Side-chain swaps in a minibinder against heat-labile enterotoxin IIA

The target is the B chain of heat-labile enterotoxin IIA from Escherichia coli.

Target sequence: MRFKNMAYIVFLSLFFSGLAHADASQSFKDSCSATSATLYQNVNLVKYYVDDNQNHKGIFIVSDSGLVWSIPGAENYPDNYIAENSRKAAMTAIVSGLPVHICSGTNTSPNSVWAIEIG

Starting binder sequence: QSYRNVDVEAVAQESDERFHRLLIFFAEAFARVDPDFTSLLERFRKARTREEAQRAFLAFLREELGGEERLEVTPEDREEARRLQQRFIREFLQ

Structure prediction before any mutation:
């Protein structure tokens, strides 16, 4: 399995090379600042977990500093293909070790991911 | 100098054709060690755009993880992968 992990990281970095330690793109920052969201830049994600417990159902990501966000699920947004792509981005970041930028909602516990950018 | 790093970003951004050849080069190398990468190689050969190749790789990765999406990557794993990538890119540029 260790060889497979190295191959995964290599391909992930090829597709997303040059994104480590970069500022969020200007369009991402502009979009986030146009809302009530909070921008977090260069977040290192270390965990991704799914909880199917009825009282805690959700998909969650955890930073290396212990911050937790939820990724909105289909249960409240039946046609939310954006949430699917947010999960892909989070998973990619965790496997690759690349930081992410998160546009975070502020009115839930945990706060939800409204947008995410690798890089 | 054995400590010089190849600029992966520059190689990846040079052209879509060269990036595609780089993906094939890596997939062929990995498939020689682990045949599970043969299907990824075939998907890369069929991809017509960088975005198609990216989607193909992410689909492959999800299948390999069994849909659990639970993979812990250590800092040591990242550094070893970076060194391997640097070596292969140097060989590719020859």
């Amino acid at each position: 399995m260790r060889f497979k992990n190295m191959a995964y990281i290599v391909f992930l970095s090829l597709f997303f090379s040059g994104l480590a330690h970069a500022d969020a793109s200007q369009s991402f920052k502009d979009s986030c600042s146009a809302t009530s969201a909070t921008l977090y830049q260069n977040v290192n994600l270390v965990k991704y977990y799914v909880d199917d417990n009825q009282n805690h159902k959700g998909i969650f990501i955890v930073s290396d500093s212990g911050l937790v966000w939820s990724i909105p699920g289909a249960e409240n947004y039946p046609d939310n293909y954006i949430a699917e792509n947010s999960r892909k981005a989070a998973m990619t970041a965790i496997v690759s070790g690349l930081p992410v930028h998160i546009c975070s909602g502020t009115n839930t516990s945990p706060n939800s991911v409204w947008a995410i950018e690798i890089g | 100098q054995s400590y010089r790093n190849v600029d992966v970003e520059a190689v990846a951004q040079e052209s879509d054709e060269r990036f595609h050849r780089l993906l094939i080069f890596f997939a062929e190398a990995f498939a020689r060690v682990d045949p599970d990468f043969t299907s990824l190689l075939e998907r890369f050969r069929k991809a017509r755009t960088r975005e198609e190749a990216q989607r193909a790789f992410l689909a492959f990765l999800r299948e390999e993880l069994g849909g659990e999406e639970r993979l812990e990557v250590t800092p040591e794993d990242r550094e070893e992968a970076r060194r391997l990538q640097q070596r292969f890119i140097r060989e590719f540029l020859q």

All structures and binding effects here are computed, not measured, and may be mistaken.

1. Due to Glu9Gln in binder helix 1 and Phe19Ser in helix 2, the predicted interaction is essentially undisturbed. Gln9 keeps target Ser17 but leaves Gly18, and Ser19 gives up the ring's packing against target Leu14 and Phe15. Binder Leu23 and Arg50 gain contacts there, which may compensate. The starting design is retained.

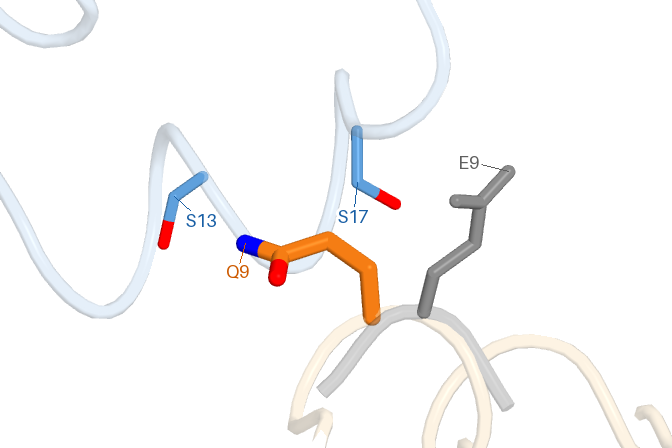
Glu9Gln near target Ser13 and Ser17, with the old binder laid onto the new pose, the old side chain gray, the new one orange and target residues blue. Each close-up shows one of several predicted models, with close polar atoms joined by dashes; some don't hold up in repeat predictions, and the text doesn't count them.

2. If the binder is given Phe30Val in helix 2, it is predicted to bind much as before. The smaller valine still meets target Phe3, Ala7 and Phe11, but not Val10. The pose shifts and binder Leu84 picks up Val10, possibly offsetting the loss. The swap is not kept.

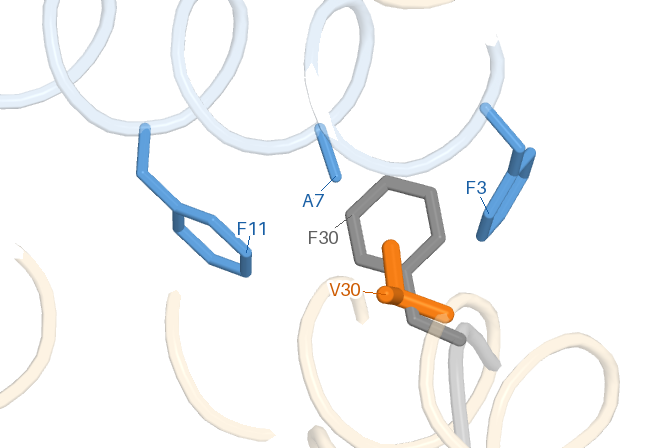
Phe30Val with target Phe3, Ala7 and Phe11, the old binder laid onto the new pose.

3. The binder is altered by Glu69Pro in a loop and Arg70Tyr in the adjoining strand. Its predicted grip is thereby tightened. Glu69 only grazes target Tyr48, whereas Pro69 forms a main-chain hydrogen bond with target Val50. Tyr70 rests against target Lys47, where Arg70 has no lasting partner. Proline may stiffen the loop, and a neutral ring may suit lysine better than another positive charge, but neither swap is tested alone. Both enter the best design so far.

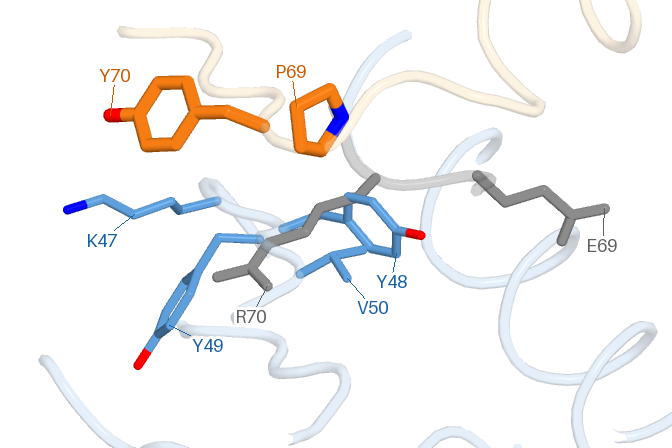
Glu69Pro and Arg70Tyr with target Lys47, Tyr48, Tyr49 and Val50, the old binder laid onto the new pose.

4. Leu23Arg in helix 2 and Glu64Gln in helix 4, computed against the best design so far, are negative for binding. Leu23 lies against target Phe11 and Phe15, while Glu64 forms a salt bridge with target Lys4 and a hydrogen bond with Tyr8. The variant cannot be placed reliably, so a charge among aromatic rings and a lost ion pair are only possible causes. Both swaps are dropped.

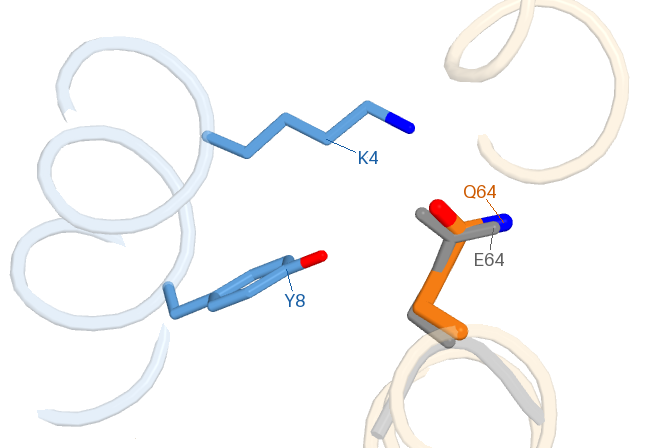
Glu64Gln with target Lys4 and Tyr8, the variant laid onto the earlier pose.

5. Due to Leu22Ile in helix 2 and Phe57Asn in helix 4, the modelled interaction is severely undermined. Leu22 only brushes target Leu14, but Phe57 sits among target Phe11, Leu12 and Phe15. A small polar amide plausibly suits that greasy patch poorly, although the swaps are not separated and the new pose is uncertain. Neither is kept.

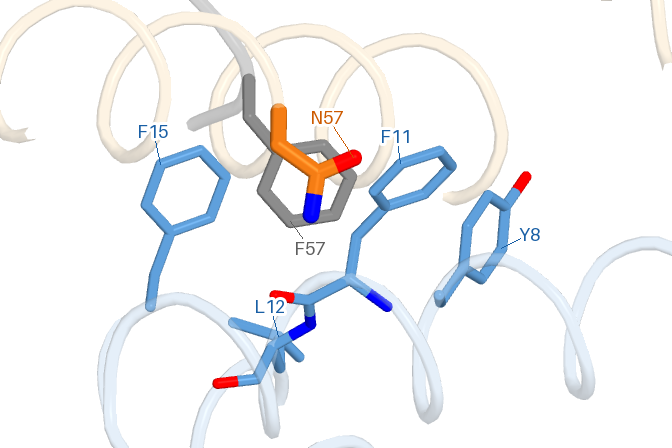
Phe57Asn with target Tyr8, Phe11, Leu12 and Phe15, the variant laid onto the earlier pose.

6. If the binder is given Phe19Tyr in helix 2 and Leu65Phe in helix 4, it is expected to bind worse. Phe19 covers target Leu14 and Phe15, and Leu65 meets target Tyr8 and Met91. The added hydroxyl or the bulkier ring may fit badly, but no dependable pose shows which. Both swaps are dropped.

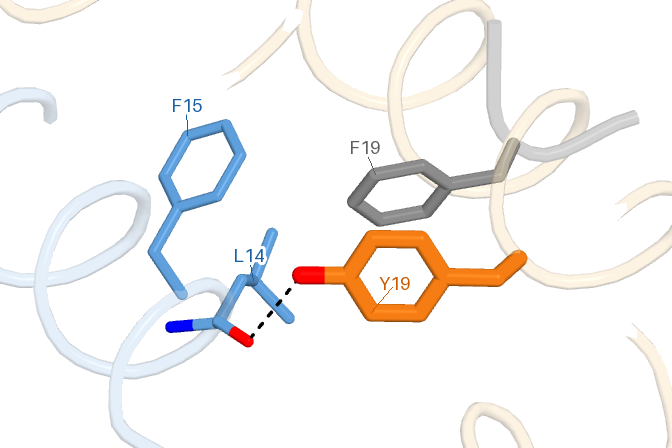
Phe19Tyr with target Leu14 and Phe15.

7. The binder is altered by Arg62His in helix 4. Its predicted grip stays about as it was. Arg62 holds a positive charge near target Lys88, whereas the largely neutral histidine packs against that lysine, and binder Arg78 gains target Gly97. Easing the repulsion appears insufficient alone, and the swap is set aside.

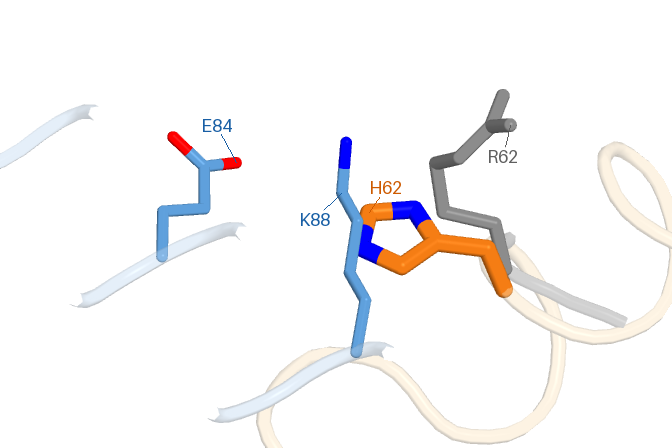
Arg62His with target Glu84 and Lys88.

8. Gly66Ala in helix 4, computed against the best design so far, is flat for binding. The glycine backbone forms a hydrogen bond with target Arg87, while alanine makes no persistent contact, suggesting that this bond contributes little. Gly66 stays.

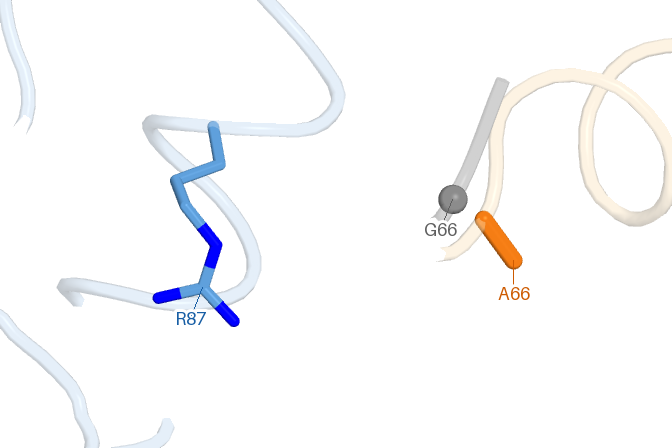
Gly66Ala with target Arg87.

9. Due to Leu61Met and Arg62His in helix 4, the predicted interaction is greatly reinforced. The longer, flexible Met61 keeps target Tyr8 and Leu12 and also reaches Thr92 and Val95. His62 replaces the repulsion from target Lys88 with packing, and forms hydrogen bonds with that residue's backbone and target Thr92. Since histidine alone is neutral in variant 7, methionine seems necessary, acting either by itself or with histidine. Both are carried forward.

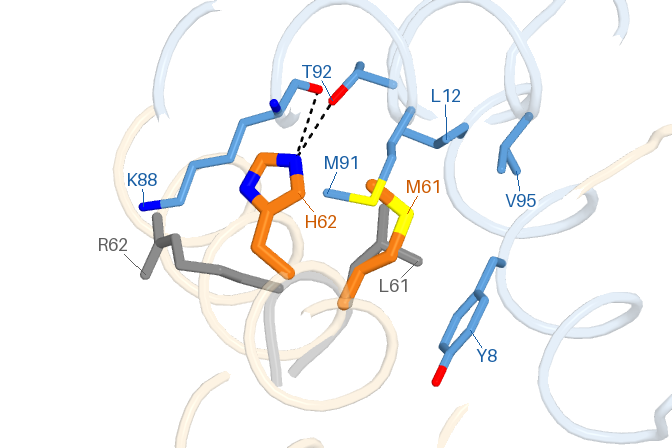
Leu61Met and Arg62His with target Tyr8, Leu12, Lys88, Met91, Thr92 and Val95.

10. If the binder is given Ala27Met in helix 2, it is predicted to bind better. Alanine scarcely reaches target Phe11, whereas methionine lies against the ring, probably filling spare space. Binder Phe30 also gains target Met6 and binder His62 gains target Met91, though some contacts lapse, including the salt bridge from binder Glu64 to target Lys4. This becomes the best design so far.

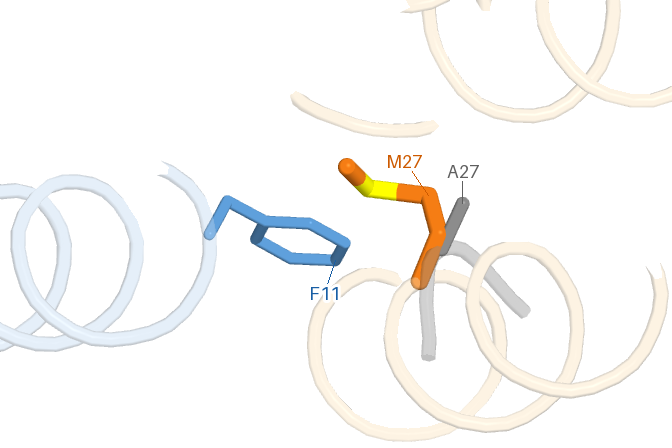
Ala27Met with target Phe11.

11. The binder is altered by His62Val in helix 4. Its modelled grip is thereby loosened. Valine still touches target Lys88 but loses Met91 and the hydrogen bonds to Thr92 and the Lys88 backbone. Histidine therefore seems to offer more than the absence of a positive charge, and it stays.

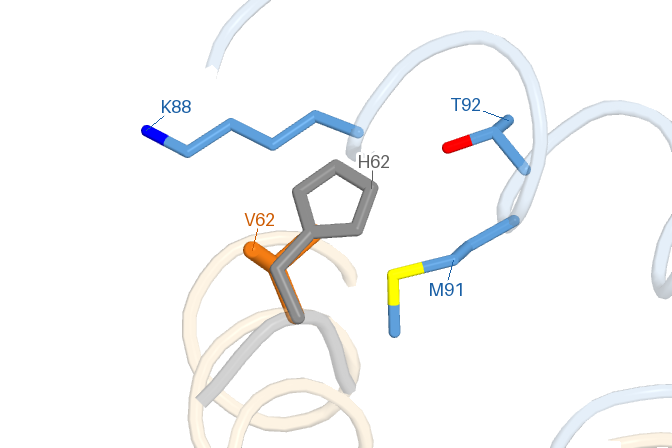
His62Val with target Lys88, Met91 and Thr92.

12. Leu65Ile in helix 4 and Arg78Ile in helix 5, computed against the best design so far, are strongly negative for binding. Ile65 keeps target Tyr8 but loses Met91 and a backbone hydrogen bond to Tyr48. Ile78 cannot reproduce arginine's hydrogen bonds to the backbone of target Ile94 and Val95. Binder Met61 and His62 also lose contacts. Either swap could be responsible, and neither is kept.

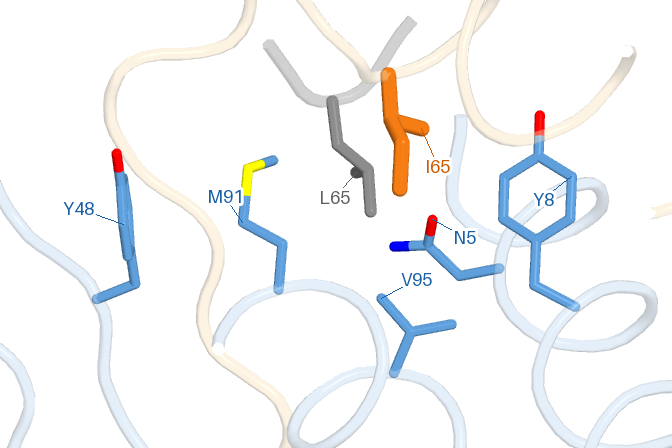
Leu65Ile with target Asn5, Tyr8, Tyr48, Met91 and Val95.

13. With Phe57Leu in helix 4, the predicted interaction is largely undisturbed. Leucine loses target Tyr8 but retains Phe11, Leu12 and Phe15. Read alongside variant 5, this suggests that hydrophobic bulk matters more here than aromaticity. Phe57 stays.

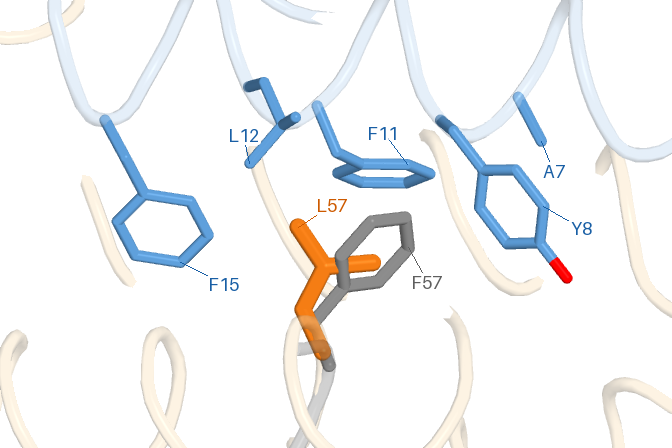
Phe57Leu with target Ala7, Tyr8, Phe11, Leu12 and Phe15.

14. If the binder is given Phe37Met in helix 3, it is expected to bind about equally well. Methionine keeps target Ala7 but releases Phe3 and Lys4. New contacts to that lysine from binder Asp34 and Glu64 may make up the difference. The swap is not adopted.

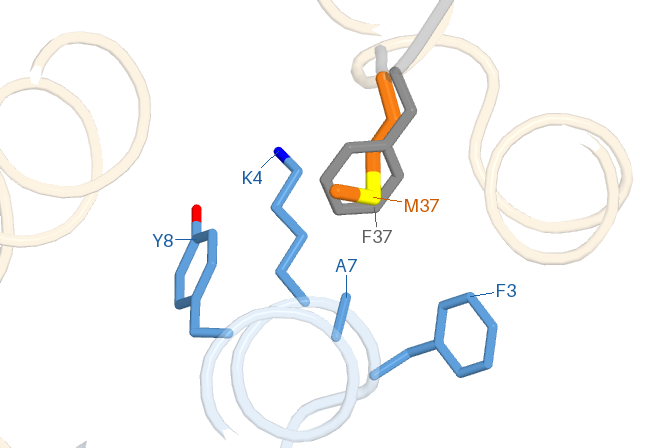
Phe37Met with target Phe3, Lys4, Ala7 and Tyr8.

15. The binder is altered by Asp34Leu in the loop after helix 2. Its predicted grip is thereby greatly loosened. Aspartate touches target Phe3 and forms a salt bridge with Lys4, whereas leucine meets target Asn5 and Tyr8 in a shifted pose. Binder Leu23 also leaves target Phe11 and Phe15, so the ion pair may help hold the surfaces in register. Asp34 stays.

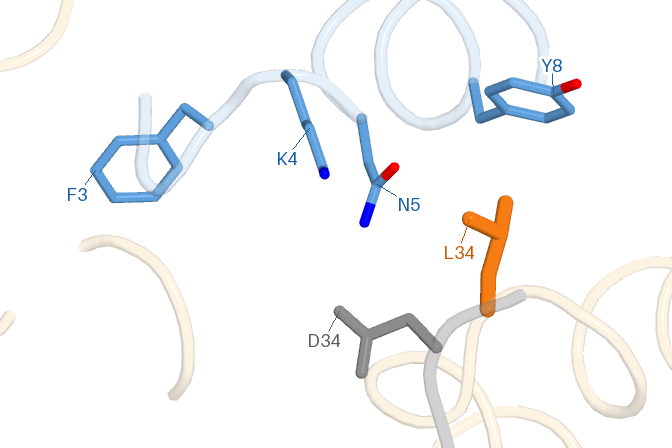
Asp34Leu with target Phe3, Lys4, Asn5 and Tyr8.

16. Gln54Phe in helix 4, computed against the best design so far, is negative for binding. The ring keeps target Phe15 and adds Phe16, while binder Phe19 loses target Phe15 and binder His62 loses target Met91. With further contacts gained elsewhere, these changes do not clearly explain the result. The swap is dropped.

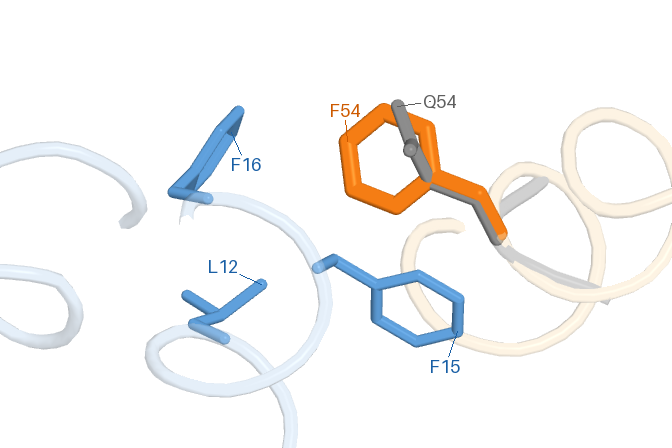
Gln54Phe with target Leu12, Phe15 and Phe16.

17. Due to Leu58Tyr in helix 4 and Leu84Glu in helix 5, the modelled interaction is undermined. Leu58 hardly reaches the target, whereas Tyr58 meets its Leu12, Phe15 and Phe16, but binder Ala53, Met61 and His62 lose contacts. Glu84 stays against target Met6, placing a charge on a nonpolar side chain. Either crowding or that mismatch may be the cause. Neither swap is kept.

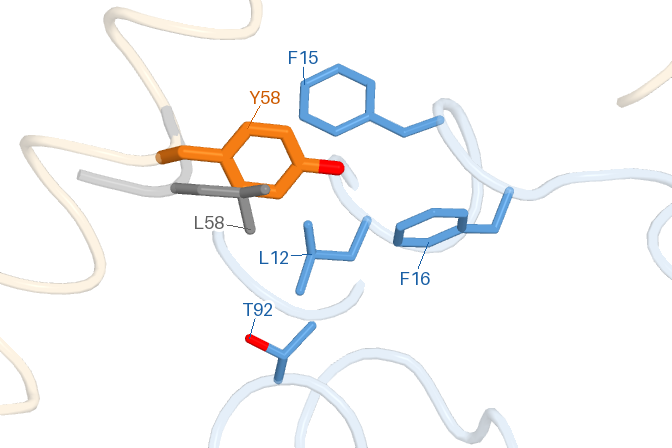
Leu58Tyr with target Leu12, Phe15, Phe16 and Thr92.

The best design overall is variant 10, which carries Ala27Met, Leu61Met, Arg62His, Glu69Pro and Arg70Tyr and is predicted to bind far better than the start, with a confidently modelled interface.

Final binder sequence: QSYRNVDVEAVAQESDERFHRLLIFFMEAFARVDPDFTSLLERFRKARTREEAQRAFLAFMHEELGGEPYLEVTPEDREEARRLQQRFIREFLQ

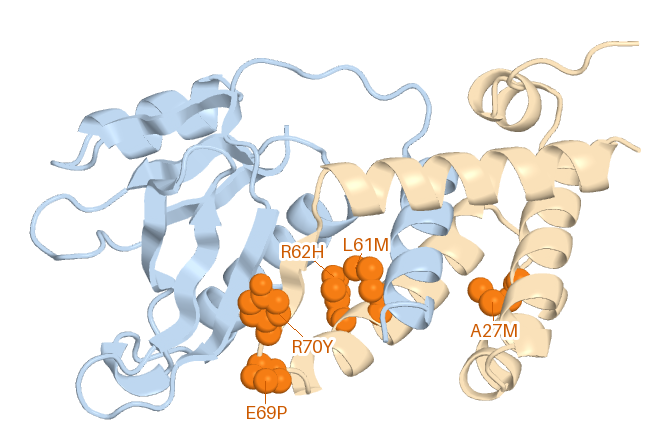
The final complex, with the target pale blue, the binder pale orange and side chains that differ from the start as orange spheres.

The predictions favor hydrophobic cover for the target helix bearing Tyr8, Phe11, Leu12 and Phe15, supplied by binder Leu23, Phe26, Met27, Phe30, Phe57 and Met61. Nonpolar substitutes are tolerated at binder positions 30, 37 and 57. The favored polar anchors are Asp34 beside target Lys4, His62 (together with Met61) at target Lys88 and Thr92, and probably Arg78 on the backbone of target Ile94 and Val95. Binder Pro69 and Tyr70 are favored as a pair along the target strand from Val46 to Val50.

The predictions disfavor nonpolar replacements for binder Asp34 or His62, and an aromatic ring at 54 despite its extra contact. Less certainly, because the evidence comes from paired swaps, they caution against charge at binder positions 23 or 84, a polar residue at 57, tyrosine at 58, and replacing Leu65 or Arg78.